# Fitting a nanobody to a Spirosoma TonB family protein

This site on a TonB family protein from Spirosoma mixes two kinds of chemistry. Nonpolar valines, leucine and prolines lie among flexible glutamines and charged groups, so a binder must cover carbon without stranding polar atoms away from water.

Target sequence: MKTLILSLVAVALSMGQIHAQTLNDDHTFGEVVSKSIRYPELAHQQQKVSEAYVNFKVDAQGKITNMVILNASHVDKSFQQEINRVWQQLPPQSQKYQGDYVLPLSFVLDAKDKIKRAESDASILRQKSGQYTLLKEMVITGYL

Starting nanobody: EVQLVESGGGLVQAGGSLRLSCVASGISFDNGTQAWYRQPPGNERDWVATIFGDDLIYADSVKGRFTVSRDNAKNTLYLQMNSLEPEDTATYYCWDNKEQIWGQGTLVTVSS

Modelled complex:
Amino acid sequence: MKTLILSLVAVALSMGQIHAQTLNDDHTFGEVVSKSIRYPELAHQQQKVSEAYVNFKVDAQGKITNMVILNASHVDKSFQQEINRVWQQLPPQSQKYQGDYVLPLSFVLDAKDKIKRAESDASILRQKSGQYTLLKEMVITGYL
Amino acid sequence: EVQLVESGGGLVQAGGSLRLSCVASGISFDNGTQAWYRQPPGNERDWVATIFGDDLIYADSVKGRFTVSRDNAKNTLYLQMNSLEPEDTATYYCWDNKEQIWGQGTLVTVSS
């Protein structure tokens, strides 16, 4: 009985028909980040683009902590400063999201553009695989 | 003692308006980050709006109906709520980023 109940729950969750709310889909995180983060003006003027892997923790009280940009050496300082500004002021999240996360955050000048990922950046994500929940990429478009 | 005190809640008919206030003592709101949350009966707290210095952001469910403002001289955060709907019924909370504290909440009930 116990095994069958657990199997039925696991099957229901794995079928993909139940939309479990992820951190990105929660408007306390997803809307706040997308509405707060700006394309830095200097980077826009210099036509710079970047993809940043933002690692952070949601603690037991819902506080966002321990923000680190995993590929900082490949991210212009203007983008790093903007990411830091937003992360330092994010409001508390639901405690159900306690955990460790990586958000791929892309700054592009055309919504159709994709930033080519360096192999060293992909390697960082693989090496830390299993230590975090990888969130769906968020795209910030500056437009030319 | 650092404290946030909300006021202005009450009973209002659908389509009506209310203005909530959050007065801070022991801390200054100056150019900081504050937010409004609400907790509908039987639900978790849900984000409503944030003020980041001079920037204002709103949840899509309240955009165009609610307005956040701050009066730094009075150390007070406001939430102007217009075109209220029964779904806006909740306890509304003020939050401050610097001290990571909440107010006690003020109840808003919107009757149909």

Numbering runs sequentially along each chain, without an antibody scheme. Structures and binding changes all come from a model's assessment of each interface, not from measurement. Each variant is built on and compared with the reference, the best design so far.

## CDR2 and CDR3

The first variant combines F52→N in CDR2 with N97→G in CDR3. F52 rests against target S36 and Q89, while N97 only grazes target Q88, Q89 and L90. The pair is predicted to stabilize the complex and becomes the reference.

N52 hydrogen-bonds to target S36, and G97 stays marginal. The binder shifts, bringing its T50 onto target V32 and its Y37 onto target P92. Removing the side chain at 97 may let it settle differently, but neither mutation is tested alone here.

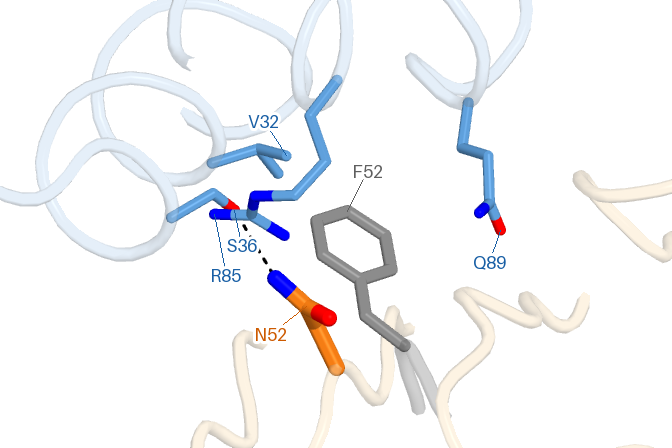
F52→N, with the old side chain gray, the new one orange, and target V32, S36, R85 and Q89 blue. Throughout, dashed lines are the polar contacts of just the one model drawn; the text counts only contacts that most of the models share.

Next come L56→D in CDR2 and W95→R in CDR3. L56 brushes target K35, and W95 lies across target L90, P91 and P92. Computed binding goes down sharply, and the model cannot place the binder reliably. Putting a charge on that nonpolar loop is a plausible cause, though D56 may contribute.

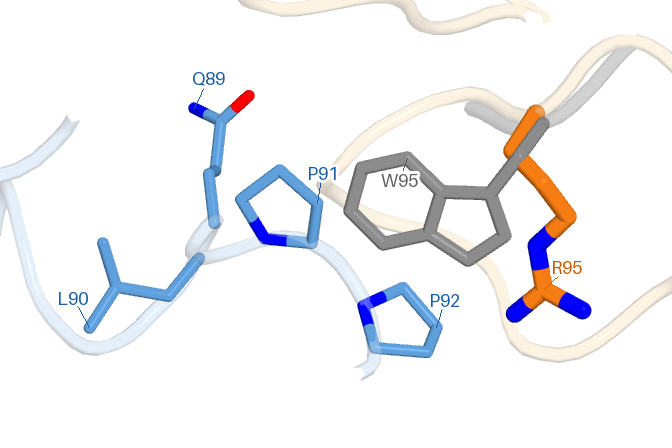
W95→R overlaid on the reference pose, beside target Q89, L90, P91 and P92.

## Around the target's H27 and V32

G32→T in CDR1 is paired with Y58→T in CDR2. The old residues make only glancing contact, with target Q89 and H27 respectively. This variant comes out behind in the prediction. T32 finds no lasting partner, and the T58 backbone hydrogen-bonds to target K35 in a shifted pose. Binder Y37 moves from target P92 to P91 and loses its hydrogen bond, which may outweigh the gain.

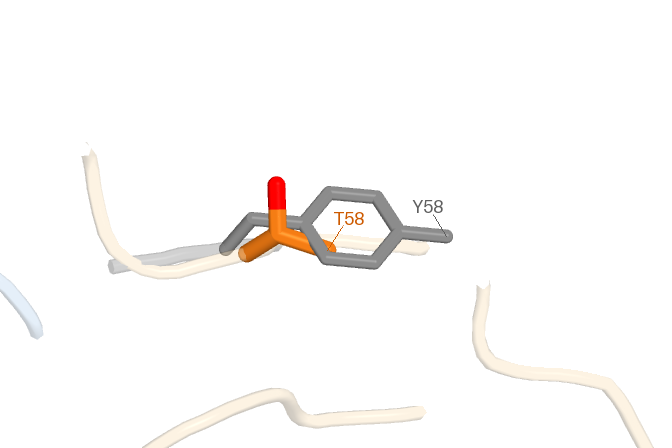
Y58→T, with the earlier binder superimposed on the new pose and no target residue near enough to draw.

Another variant makes G32→V and T50→V, where G32 skims target Q89 and T50, in CDR2, leans on target V32. It is strongly disfavored by the calculation, with no dependable pose. Valine could restrict the backbone at 32 or remove a useful hydroxyl at 50, and the two effects cannot be separated.

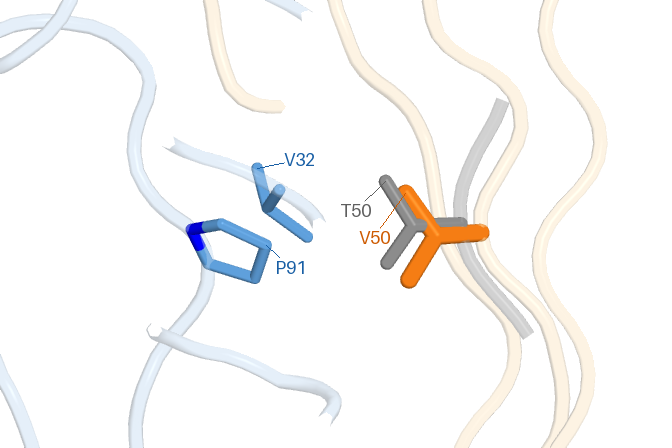
T50→V near target V32 and P91.

In CDR3, G97→M comes with E99→N. G97 lightly touches target Q88 and Q89, and E99 has no consistent contact. The variant underperforms badly in silico, leaving the binder's placement uncertain. Added bulk at 97 or the lost charge at 99 could be responsible.

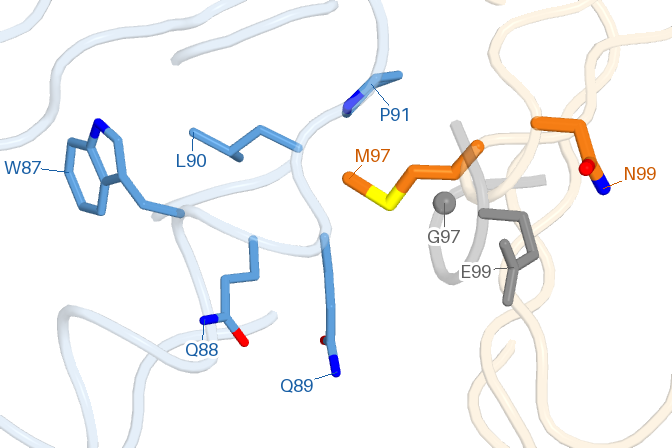
G97→M and E99→N, with target W87 through P91.

T50→S and Y58→K alter the CDR2 residues that sit against target V32 and graze target H27, respectively. Computed binding goes down. S50 loses the valine contact, the K58 backbone bonds to target K35, and the shifted binder pulls its Y37 off target P92. Threonine's methyl group may matter, although the earlier variant carrying Y58→T makes similar trades with T50 intact.

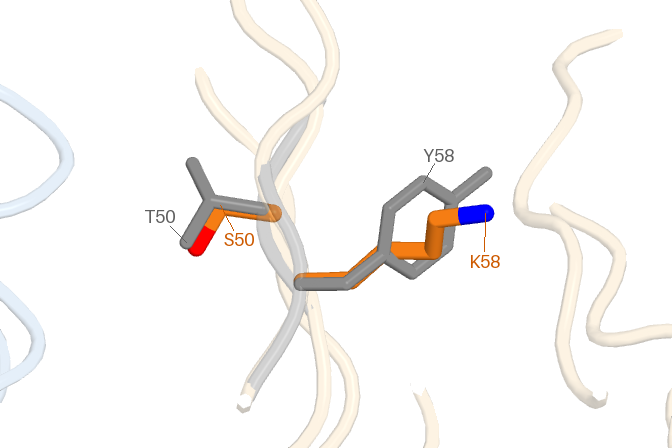
Y58→K and T50→S, with the earlier binder overlaid on the new pose and no target residue in drawing range.

## CDR3 and the target's proline loop

G97→F, on its own, puts a ring where glycine just reaches target Q88 and Q89. It is predicted to destabilize the complex severely, and no reliable arrangement emerges. The ring probably lacks room.

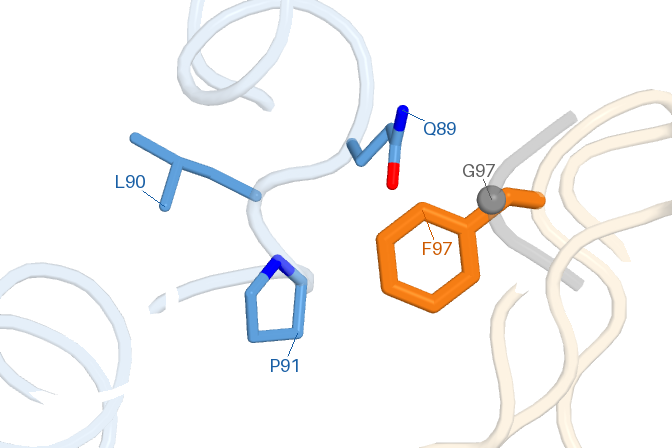
G97→F beside target Q89, L90 and P91.

G97→Q offers the same two target glutamines a flexible amide capable of hydrogen bonding. It comes out far behind in the prediction, again without a settled pose. Since a polar side chain also fares poorly, size or backbone geometry seems more important than polarity.

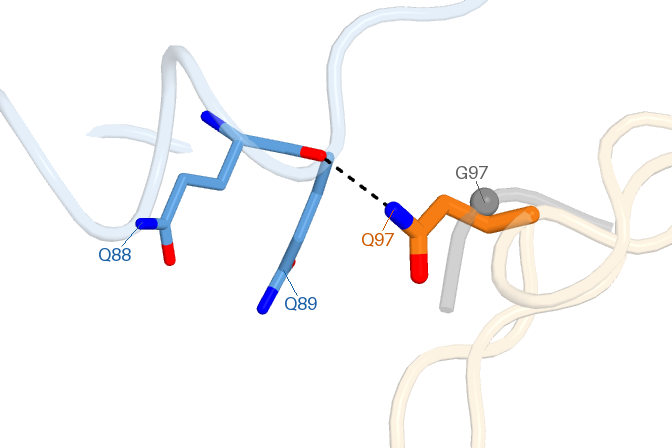
G97→Q next to target Q88 and Q89.

W95→F shrinks the aromatic group covering target L90, P91 and P92. The calculation disfavors it. F95 keeps both prolines but loses the leucine. Binder A35 and Y37 gain contact with target P91, and binder Q100 bonds to the target L90 backbone, yet these do not compensate. Tryptophan's broader ring likely spans this loop better.

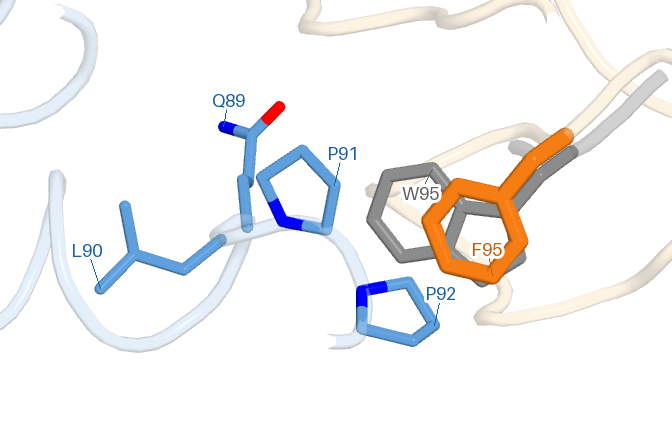
W95→F against target Q89, L90, P91 and P92.

G97→I places a branched aliphatic group at glycine's faint contact with target Q88 and Q89. Computed binding drops steeply, and the model finds no convincing fit. Methionine, phenylalanine, glutamine and isoleucine all share this result, whereas the starting asparagine allows an interface. That suggests a tight space or a loop shape easiest for glycine.

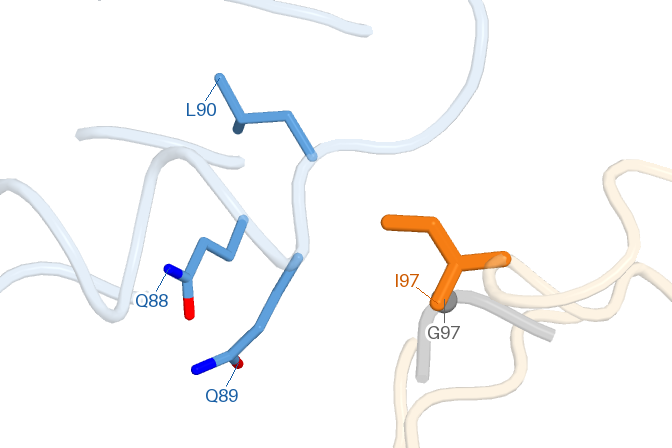
G97→I alongside target Q88, Q89 and L90.

## CDR1, CDR2 and the target's helices

The reference still carries only F52→N and N97→G. T33→F changes a CDR1 residue whose contact is a backbone hydrogen bond to target Q89. It outperforms the reference in silico and is carried forward.

F33 keeps that bond and adds contacts with target V32, S36, V86 and Q89. The ring bridges two helical segments, and burying their valines probably supplies the gain.

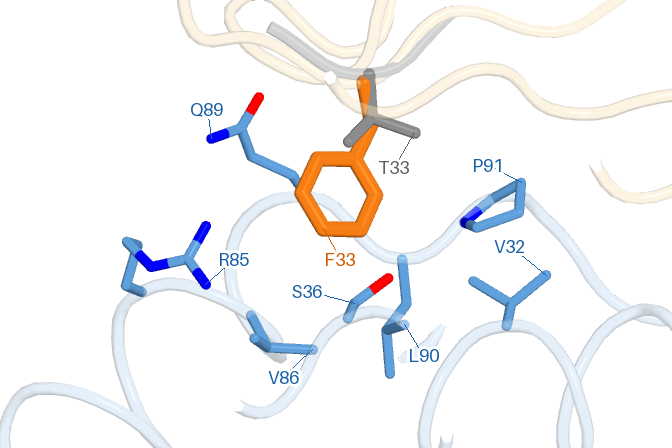
T33→F among target V32, S36, V86 and Q89.

On this background, G32→E and T50→S replace residues that brush target Q89 and rest on target V32, respectively. The pair is heavily disfavored by the calculation. Neither new residue holds a contact, and the pose moves so that binder F33 loses target S36, V86 and its backbone bond to Q89. Unseating the ring likely explains much of the cost, though either mutation could trigger it.

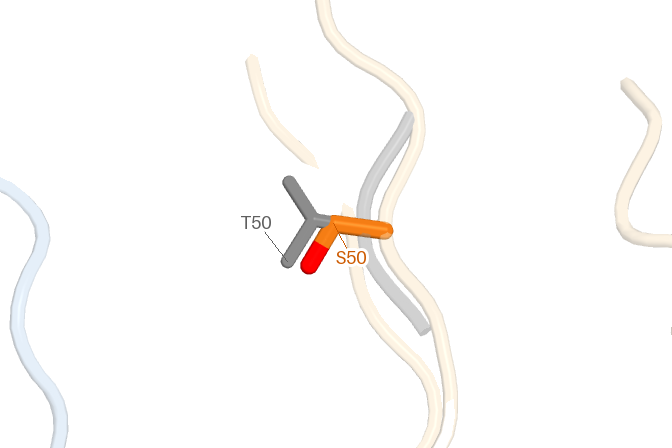
T50→S, with the earlier binder placed on the new pose and no target residue close enough to show.

F33→E swaps the ring touching target V32, S36, V86 and Q89 for a carboxylate. Computed binding falls a long way, with no trustworthy pose. Burying a charge beside valines would cost hydration and return little.

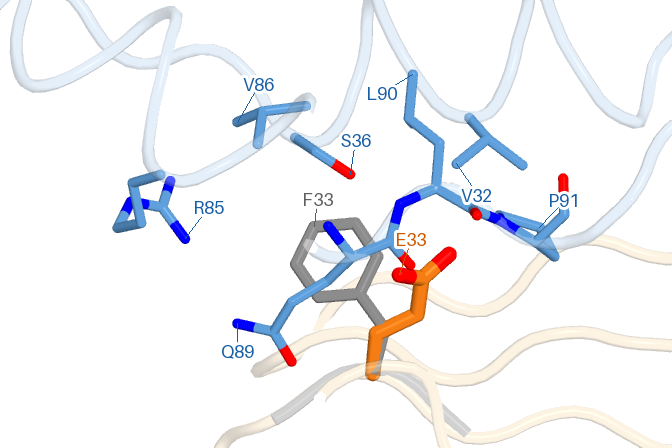
F33→E superimposed on the reference pose, with target V32, S36, R85, V86 and Q89.

F33→Q replaces the same ring, between the same target helices, with a neutral amide. It is predicted to destabilize the complex greatly, and placement is again unresolved. Charge alone therefore seems not to explain the glutamate result: this spot appears to need a broad nonpolar surface.

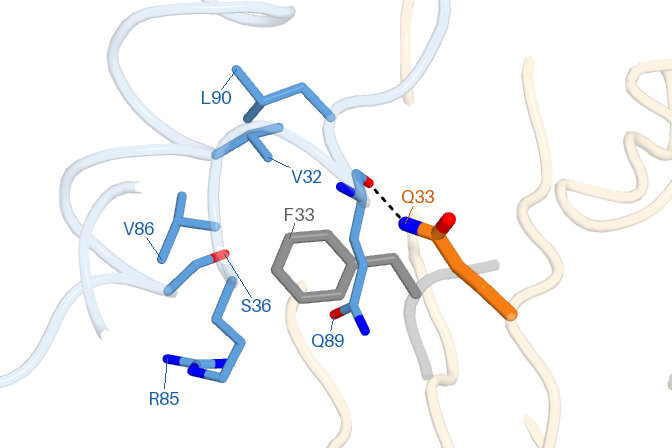
F33→Q surrounded by target V32, S36, V86 and Q89.

N52→F restores the starting CDR2 residue in place of an asparagine that hydrogen-bonds to target S36. It comes out ahead in the prediction and becomes the reference. F52 now lies against target V32, K35 and S36, while binder D55 loses contact with that lysine.

Broader packing apparently outweighs the hydrogen bond. This hints that N97→G drives the first variant's gain, although F33 may have changed what suits position 52.

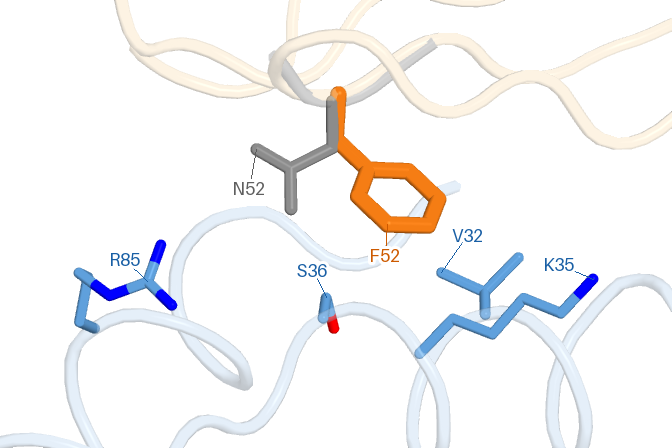
N52→F with target V32, K35, S36 and R85.

## The whole interface

The best design differs from the start only by T33→F and N97→G. It comes out far ahead of the start in the prediction, with a confidently modelled interface.

Its sequence: EVQLVESGGGLVQAGGSLRLSCVASGISFDNGFQAWYRQPPGNERDWVATIFGDDLIYADSVKGRFTVSRDNAKNTLYLQMNSLEPEDTATYYCWDGKEQIWGQGTLVTVSS

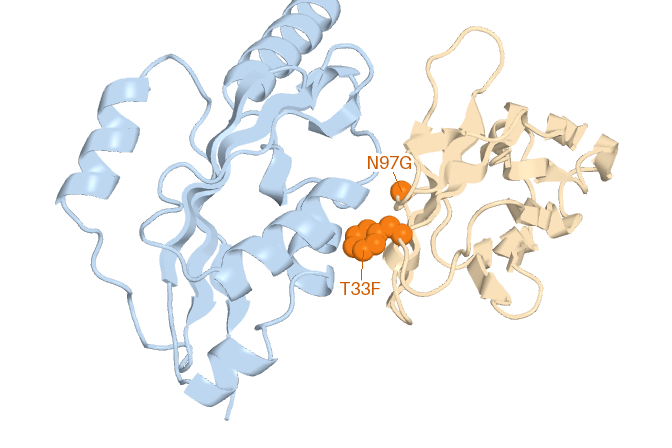
The whole complex, with the target pale blue, the binder pale orange and the changes from the start as orange spheres.

The predictions favor aromatic cover on two target patches. On the helices, binder F33 reaches target V32 and V86, while binder F52, T50 and I57 also gather around target V32. On the proline loop, binder W95 spans target L90 to P92, with framework Y37 and W102 joining it at P92. Binder W47 and D60 meet target H27, and binder Q100 bonds to the target Q88 backbone, though no variant changes these three.

The calculation prefers phenylalanine at binder positions 33 and 52, tryptophan at 95 and glycine at 97. It also favors keeping binder G32, T50 and Y58, on weaker evidence because they change only in paired mutations. It disfavors glutamate or glutamine at 33, a smaller ring or probably a charge at 95, and bulk at 97, where sparse contact does not appear to mean spare room.